# Designing a minibinder against dynein light chain

A phenylalanine in a loop of the target, dynein light chain from Hexamitinae, offered an aromatic surface between two strands of the binding site. The starting design, a 74-residue minibinder, packed against this ring and paired one of its own strands with each of those target strands.

Target sequence: MQEFSNVISDMPEDRLDKVKKILIDTFKIQNKSSGEYAVILKDLMDNKMGPTWHAIVGKSFGSDIMHESYQYLNCTYGQWSIIVFKAGYL

Starting binder sequence: EDTLSMEFDDDDLYVSLSLATAESVEVEYEEDDDRDTLYIVLPYSNGSYAKIKIFRDRDGSPPFEVRPRKRRRR

All structures and binding effects here were computed, and none was tested by experiment. Each design was compared with the baseline, the best design up to that point, beginning with the starting binder.

## I52T

Following I52T, the target was predicted to be bound less well than by the baseline. The binder's strand residue I52 had packed against target I65 and F85, whereas threonine reached only I65. A smaller, more polar side chain probably covered this hydrophobic patch poorly.

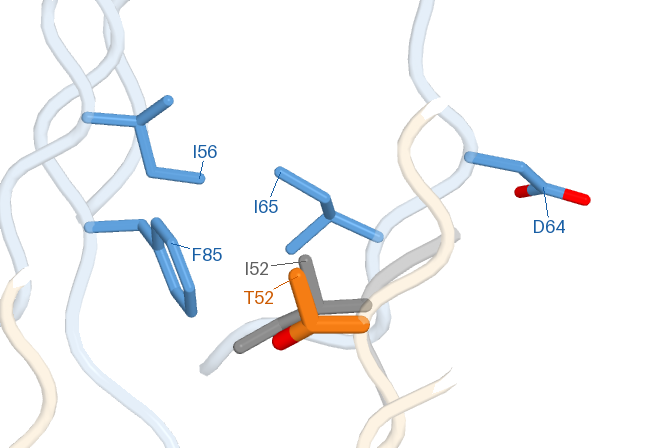
I52T beside target I56, D64, I65 and F85, with the old side chain gray, the new one orange and target residues blue. The close-ups each come from a single predicted structure, whose polar contacts are dashed; the text goes by what most predictions agree on, which may be fewer bonds.

## Y14F/Y44S/I54M

Carrying Y14F/Y44S/I54M, the modelled complex appeared far less stable than the baseline. All three binder strand positions had touched the target: Y14 at S34, G35 and A38, Y44 at A87 and G88, and I54 at I56 and F61. The variant had no reliable placement on the target, and no single edit could be blamed.

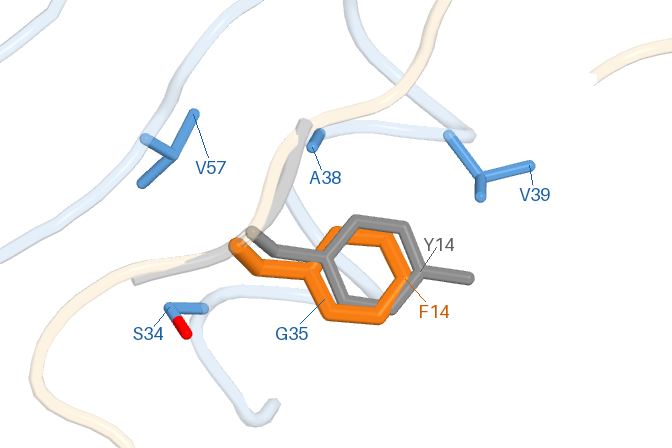
Y14F with target S34, G35, A38, V39 and V57.

## I54V

For the I54V variant, the interface was predicted to bind about as well as before. Binder I54 had rested on target I56 and F61, which the shorter valine only grazed. Close packing here was apparently dispensable, but the edit brought no gain and was not kept.

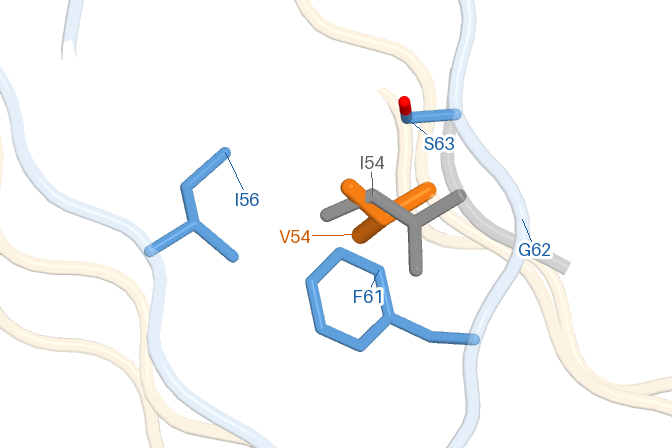
I54V with target I56, F61, G62 and S63.

## N46L/A50P

With N46L/A50P engineered into the binder, the target was expected to find it a looser partner. Binder loop position 46 touched target L90 either way, while position 50 exchanged target F85 for A87, and binder T21 lost L90. Proline lacks a backbone NH and may have disturbed its strand, though neither edit was tried alone.

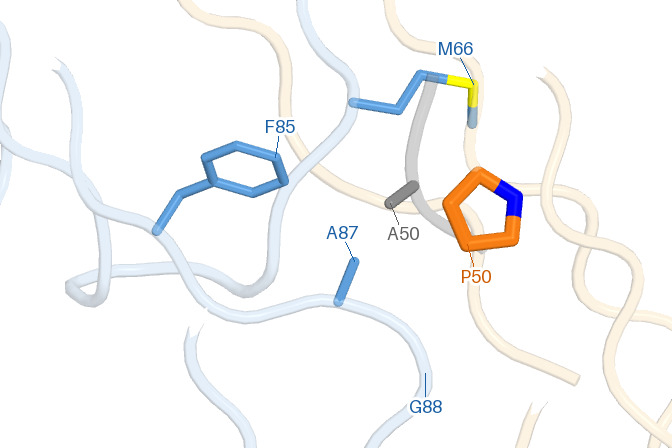
A50P with target M66, F85, A87 and G88.

## D11E/S16F

Following D11E/S16F, the target was predicted to be bound better, and this design became the baseline. Binder D11, in a loop, had hydrogen-bonded to target S34, but glutamate made no steady contact. On the strand, F16 kept serine's backbone pairing with target A55 and extended its packing from A38 and K42 to V39. Binder E1 also gained a salt bridge to target K42, although near the like-charged D46. The ring's fuller coverage of the target helix was a plausible benefit, but the two edits were not separated.

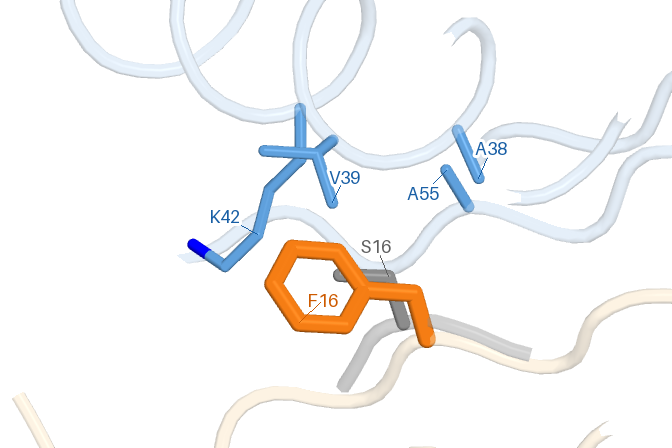
S16F with target A38, V39, K42 and A55.

## P68S

Carrying P68S, the modelled complex appeared more stable, and the edit was kept. Binder P68 had made no lasting contact, whereas serine hydrogen-bonded to target H67 and packed against Y72. Nearby, binder R67 gained backbone pairing with target S63, and binder V66 reached target I8. Removing proline probably helped this strand settle along the target.

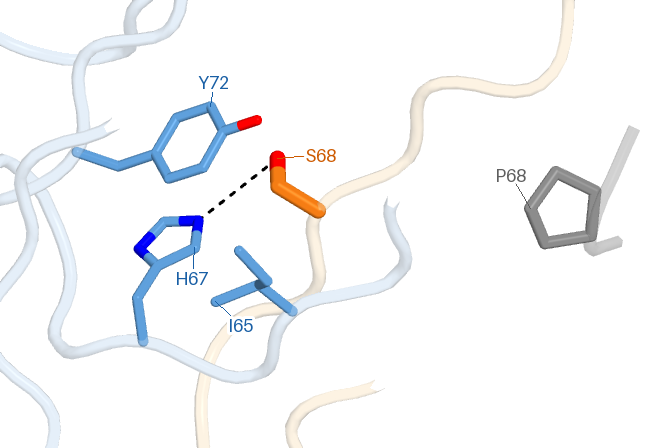
P68S with target I65, H67 and Y72, the old binder laid onto the new pose.

## S61K/R71I/R73H

For the S61K/R71I/R73H variant, the interface was predicted to bind better, and all three loop edits were carried forward. Binder position 61 made no steady contact before or after. I71 gave up arginine's salt bridge to target E68, its hydrogen bond to A87 and its contact with Y89, but packed along M66, H67, E68 and A87. Binder H73 still touched target Y89 and added a hydrogen bond to E68. Nonpolar packing beside a new polar partner may have compensated for the lost bonds, though no edit could be credited individually.

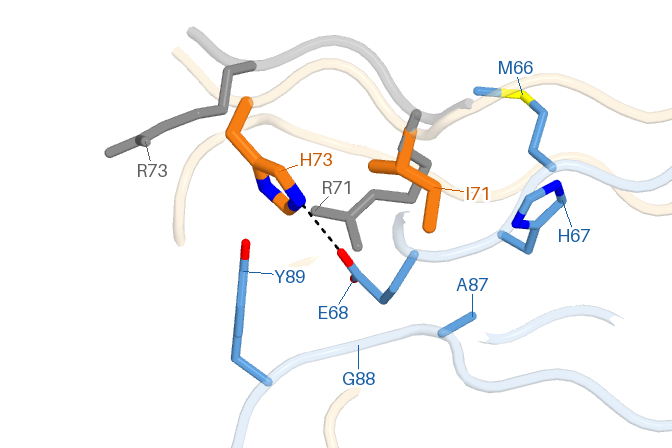
R71I and R73H with target M66, H67, E68, A87, G88 and Y89.

## F16P/L17A/G60S

With F16P/L17A/G60S engineered into the binder, the target was expected to find it a much looser partner. Proline at binder position 16 lost the backbone bond to target A55 and the contact with V39. Alanine lost leucine's packing on target H54, and binder loop position 60 lost a marginal touch on target S60. Interrupted strand pairing was a likely cause, although the edits came together.

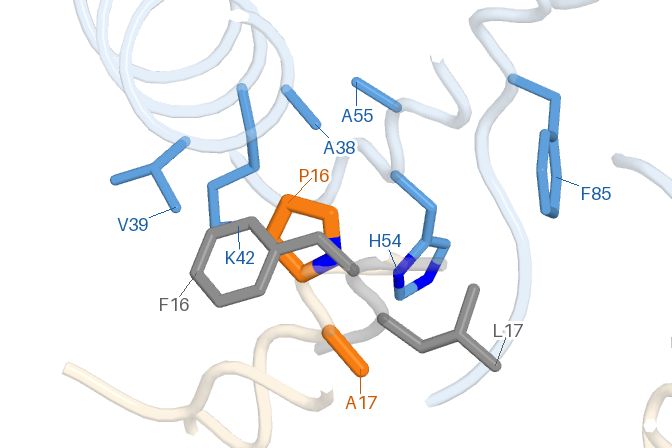
F16P and L17A with target A38, V39, K42, H54, A55 and F85.

## D12Q

Following D12Q, the target was predicted to be bound better, giving a new baseline. Binder D12 had paired with target K59 through the backbone alone. Glutamine kept that pairing and added a hydrogen bond to K59. Near this lysine, the reach of a longer, neutral side chain apparently mattered more than a negative charge.

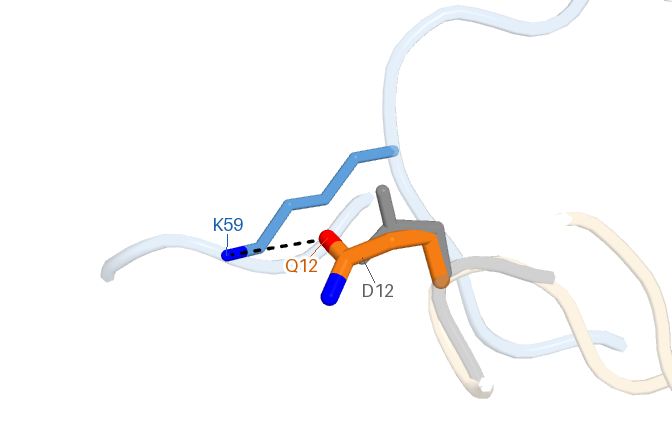
D12Q with target K59.

## F16L/P63V

Carrying F16L/P63V, the modelled complex appeared far less stable than the baseline. Binder F16 had covered target A38, V39 and K42, while binder P63, in a loop, had no steady contact. No dependable pose emerged, so contacts could not explain the result or single out either edit.

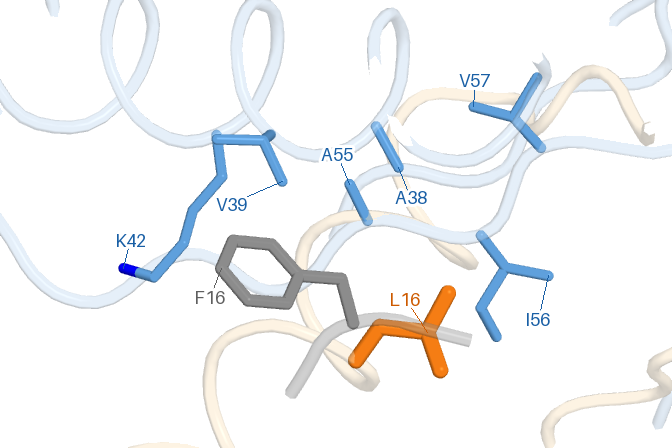
F16L with target A38, V39, K42, A55, I56 and V57, the variant laid onto the earlier design's pose.

## S18D

For the S18D variant, the interface was predicted to bind worse. Aspartate kept this binder strand residue's backbone bond to target H54, packed on T52 and formed a salt bridge with K42. However, it lay close to the target's acidic D46, and binder E1 lost its own bridge to K42 and its proximity to D46. One bridge thus replaced another, and holding a charge near D46 at this position may have cost more.

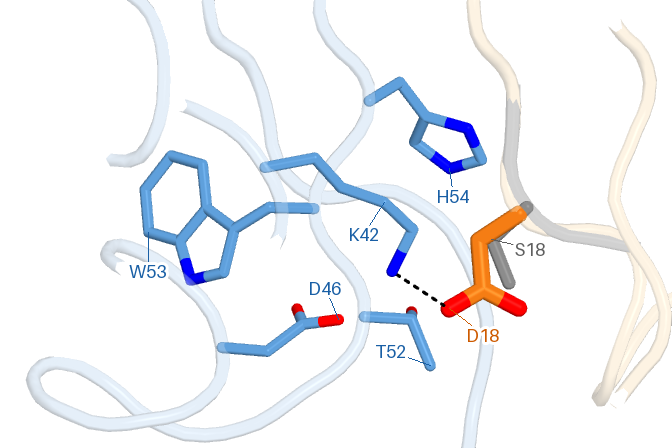
S18D with target K42, D46, T52, W53 and H54.

## F55I

With F55I engineered into the binder, the target was expected to find it a looser partner. Binder F55 had lain across target G62, S63 and D64. Isoleucine preserved the backbone pairing but touched only G62, suggesting that a broad, flat ring suited this stretch of strand better.

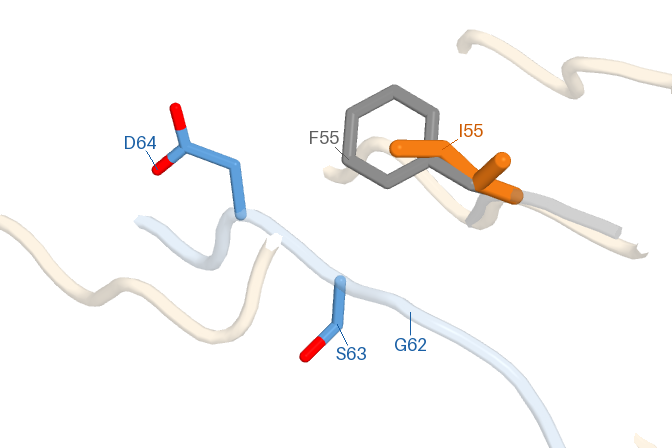
F55I with target G62, S63 and D64.

## F64N

Following F64N, the target was predicted to be bound less well. The binder's loop residue F64 had packed against target S60 and F61, and asparagine held neither. New hydrogen bonds from binder R56 and G60 to that target loop apparently did not make up for the ring.

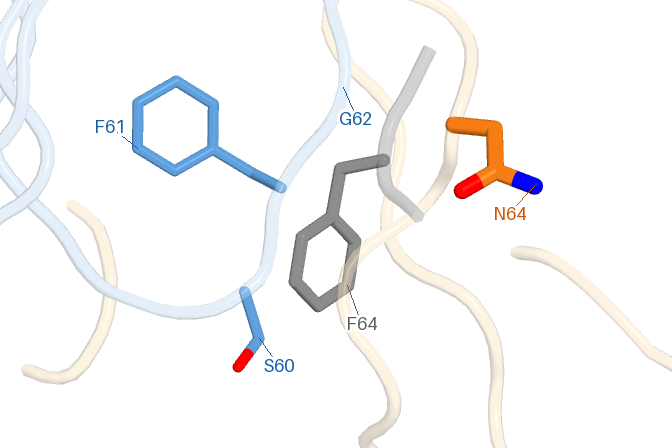
F64N with target S60, F61 and G62.

## L13V

Carrying L13V, the modelled complex appeared less stable than the baseline. Both side chains at this binder strand position touched target F61, so the direct contact explained little. Binder E11 lost a backbone bond to target S34, and binder F55 lost target D64, hinting that the shorter side chain shifted the fit.

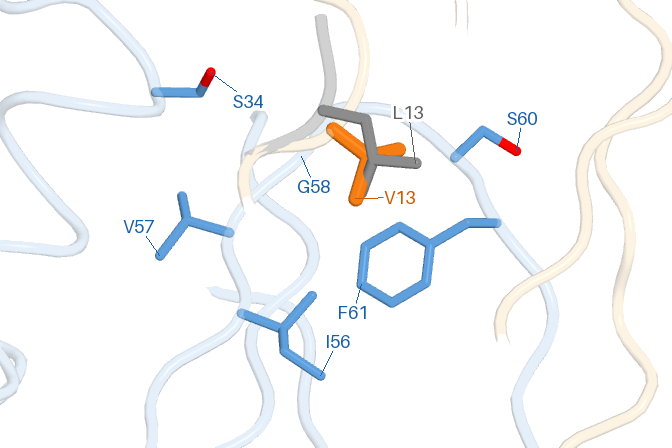
L13V with target S34, I56, V57, G58, S60 and F61.

## V66W

For the V66W variant, the interface was predicted to bind worse. Valine on this binder strand had touched target I8 and N74, but tryptophan kept only I8. Binder F64 also came away from target S60 and F61, so the bulky ring probably displaced neighbouring packing.

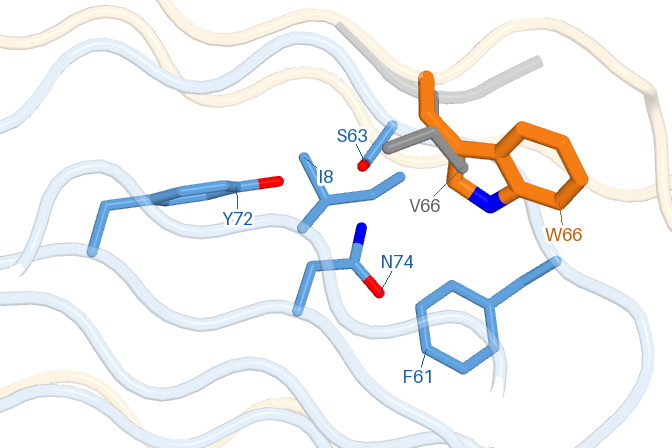
V66W with target I8, F61, S63, Y72 and N74.

## Q12D/F16L/F64D

With Q12D/F16L/F64D engineered into the binder, the target was expected to find it a looser partner. Binder position 12 lost its extra hydrogen bond to target K59, and binder position 64 lost target S60 and F61, both consistent with the earlier single edits. Binder L16 retained phenylalanine's contacts with target A38, V39, K42 and A55. Leucine could therefore fit here, although its own effect remained unknown.

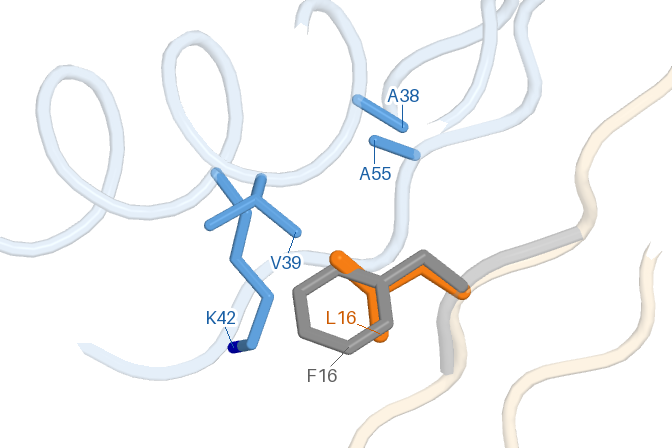
F16L with target A38, V39, K42 and A55.

## L13V/S18D/F55I

Following L13V/S18D/F55I, the target was predicted to be bound less well than by the baseline. Binder V13 still touched target F61, binder D18 again bridged to target K42 while sitting near D46, and binder I55 lost target S63 and D64. Each edit had been unfavorable alone, and combining them rescued none.

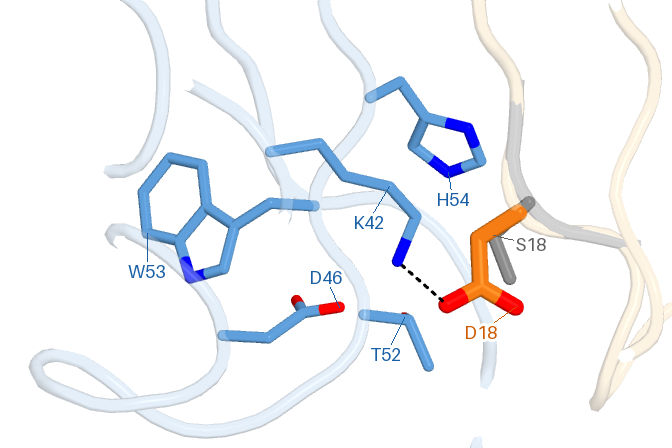
S18D with target K42, D46, T52, W53 and H54.

## What this target wants from a binder

The best design carried D11E/D12Q/S16F/S61K/P68S/R71I/R73H. It was predicted to bind far better than the starting binder, with a confidently modelled interface.

Final binder sequence: EDTLSMEFDDEQLYVFLSLATAESVEVEYEEDDDRDTLYIVLPYSNGSYAKIKIFRDRDGKPPFEVRSRKIRHR

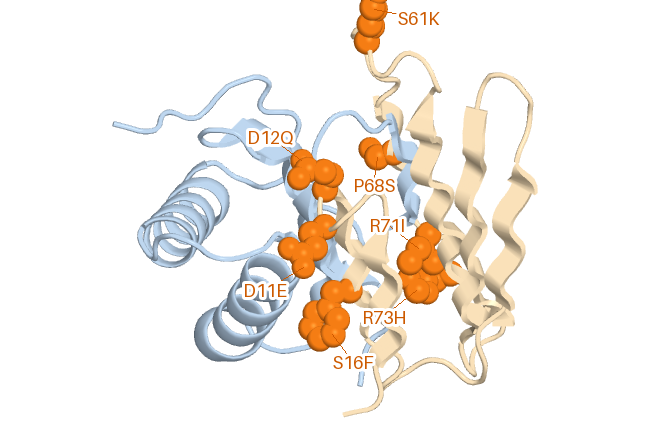
The whole final complex, with the target pale blue, the binder pale orange and side chains that differ from the start as orange spheres.

The predictions favored backbone pairing along target H54 to K59 and G62 to H67, supported by well-fitted nonpolar side chains. These were the binder's L13 and F64 on target F61, I52 on target I65 and F85, F55 across target G62 to D64, and a compact V66 between target I8 and N74. Binder position 54 tolerated a smaller valine.

Among polar residues, the models favored the binder's Q12 beside target K59 and S68 beside target H67. The binder's F16 against the target helix, and I71 and H73 near target E68, also belonged to improved designs, though only alongside other edits.

The predictions argued against shrinking the side chains at binder positions 13, 52 and 55, making position 64 small and polar, putting tryptophan at 66, or placing aspartate at 18 near target D46. They also favored keeping proline out of the contacting strands, most clearly at binder position 68.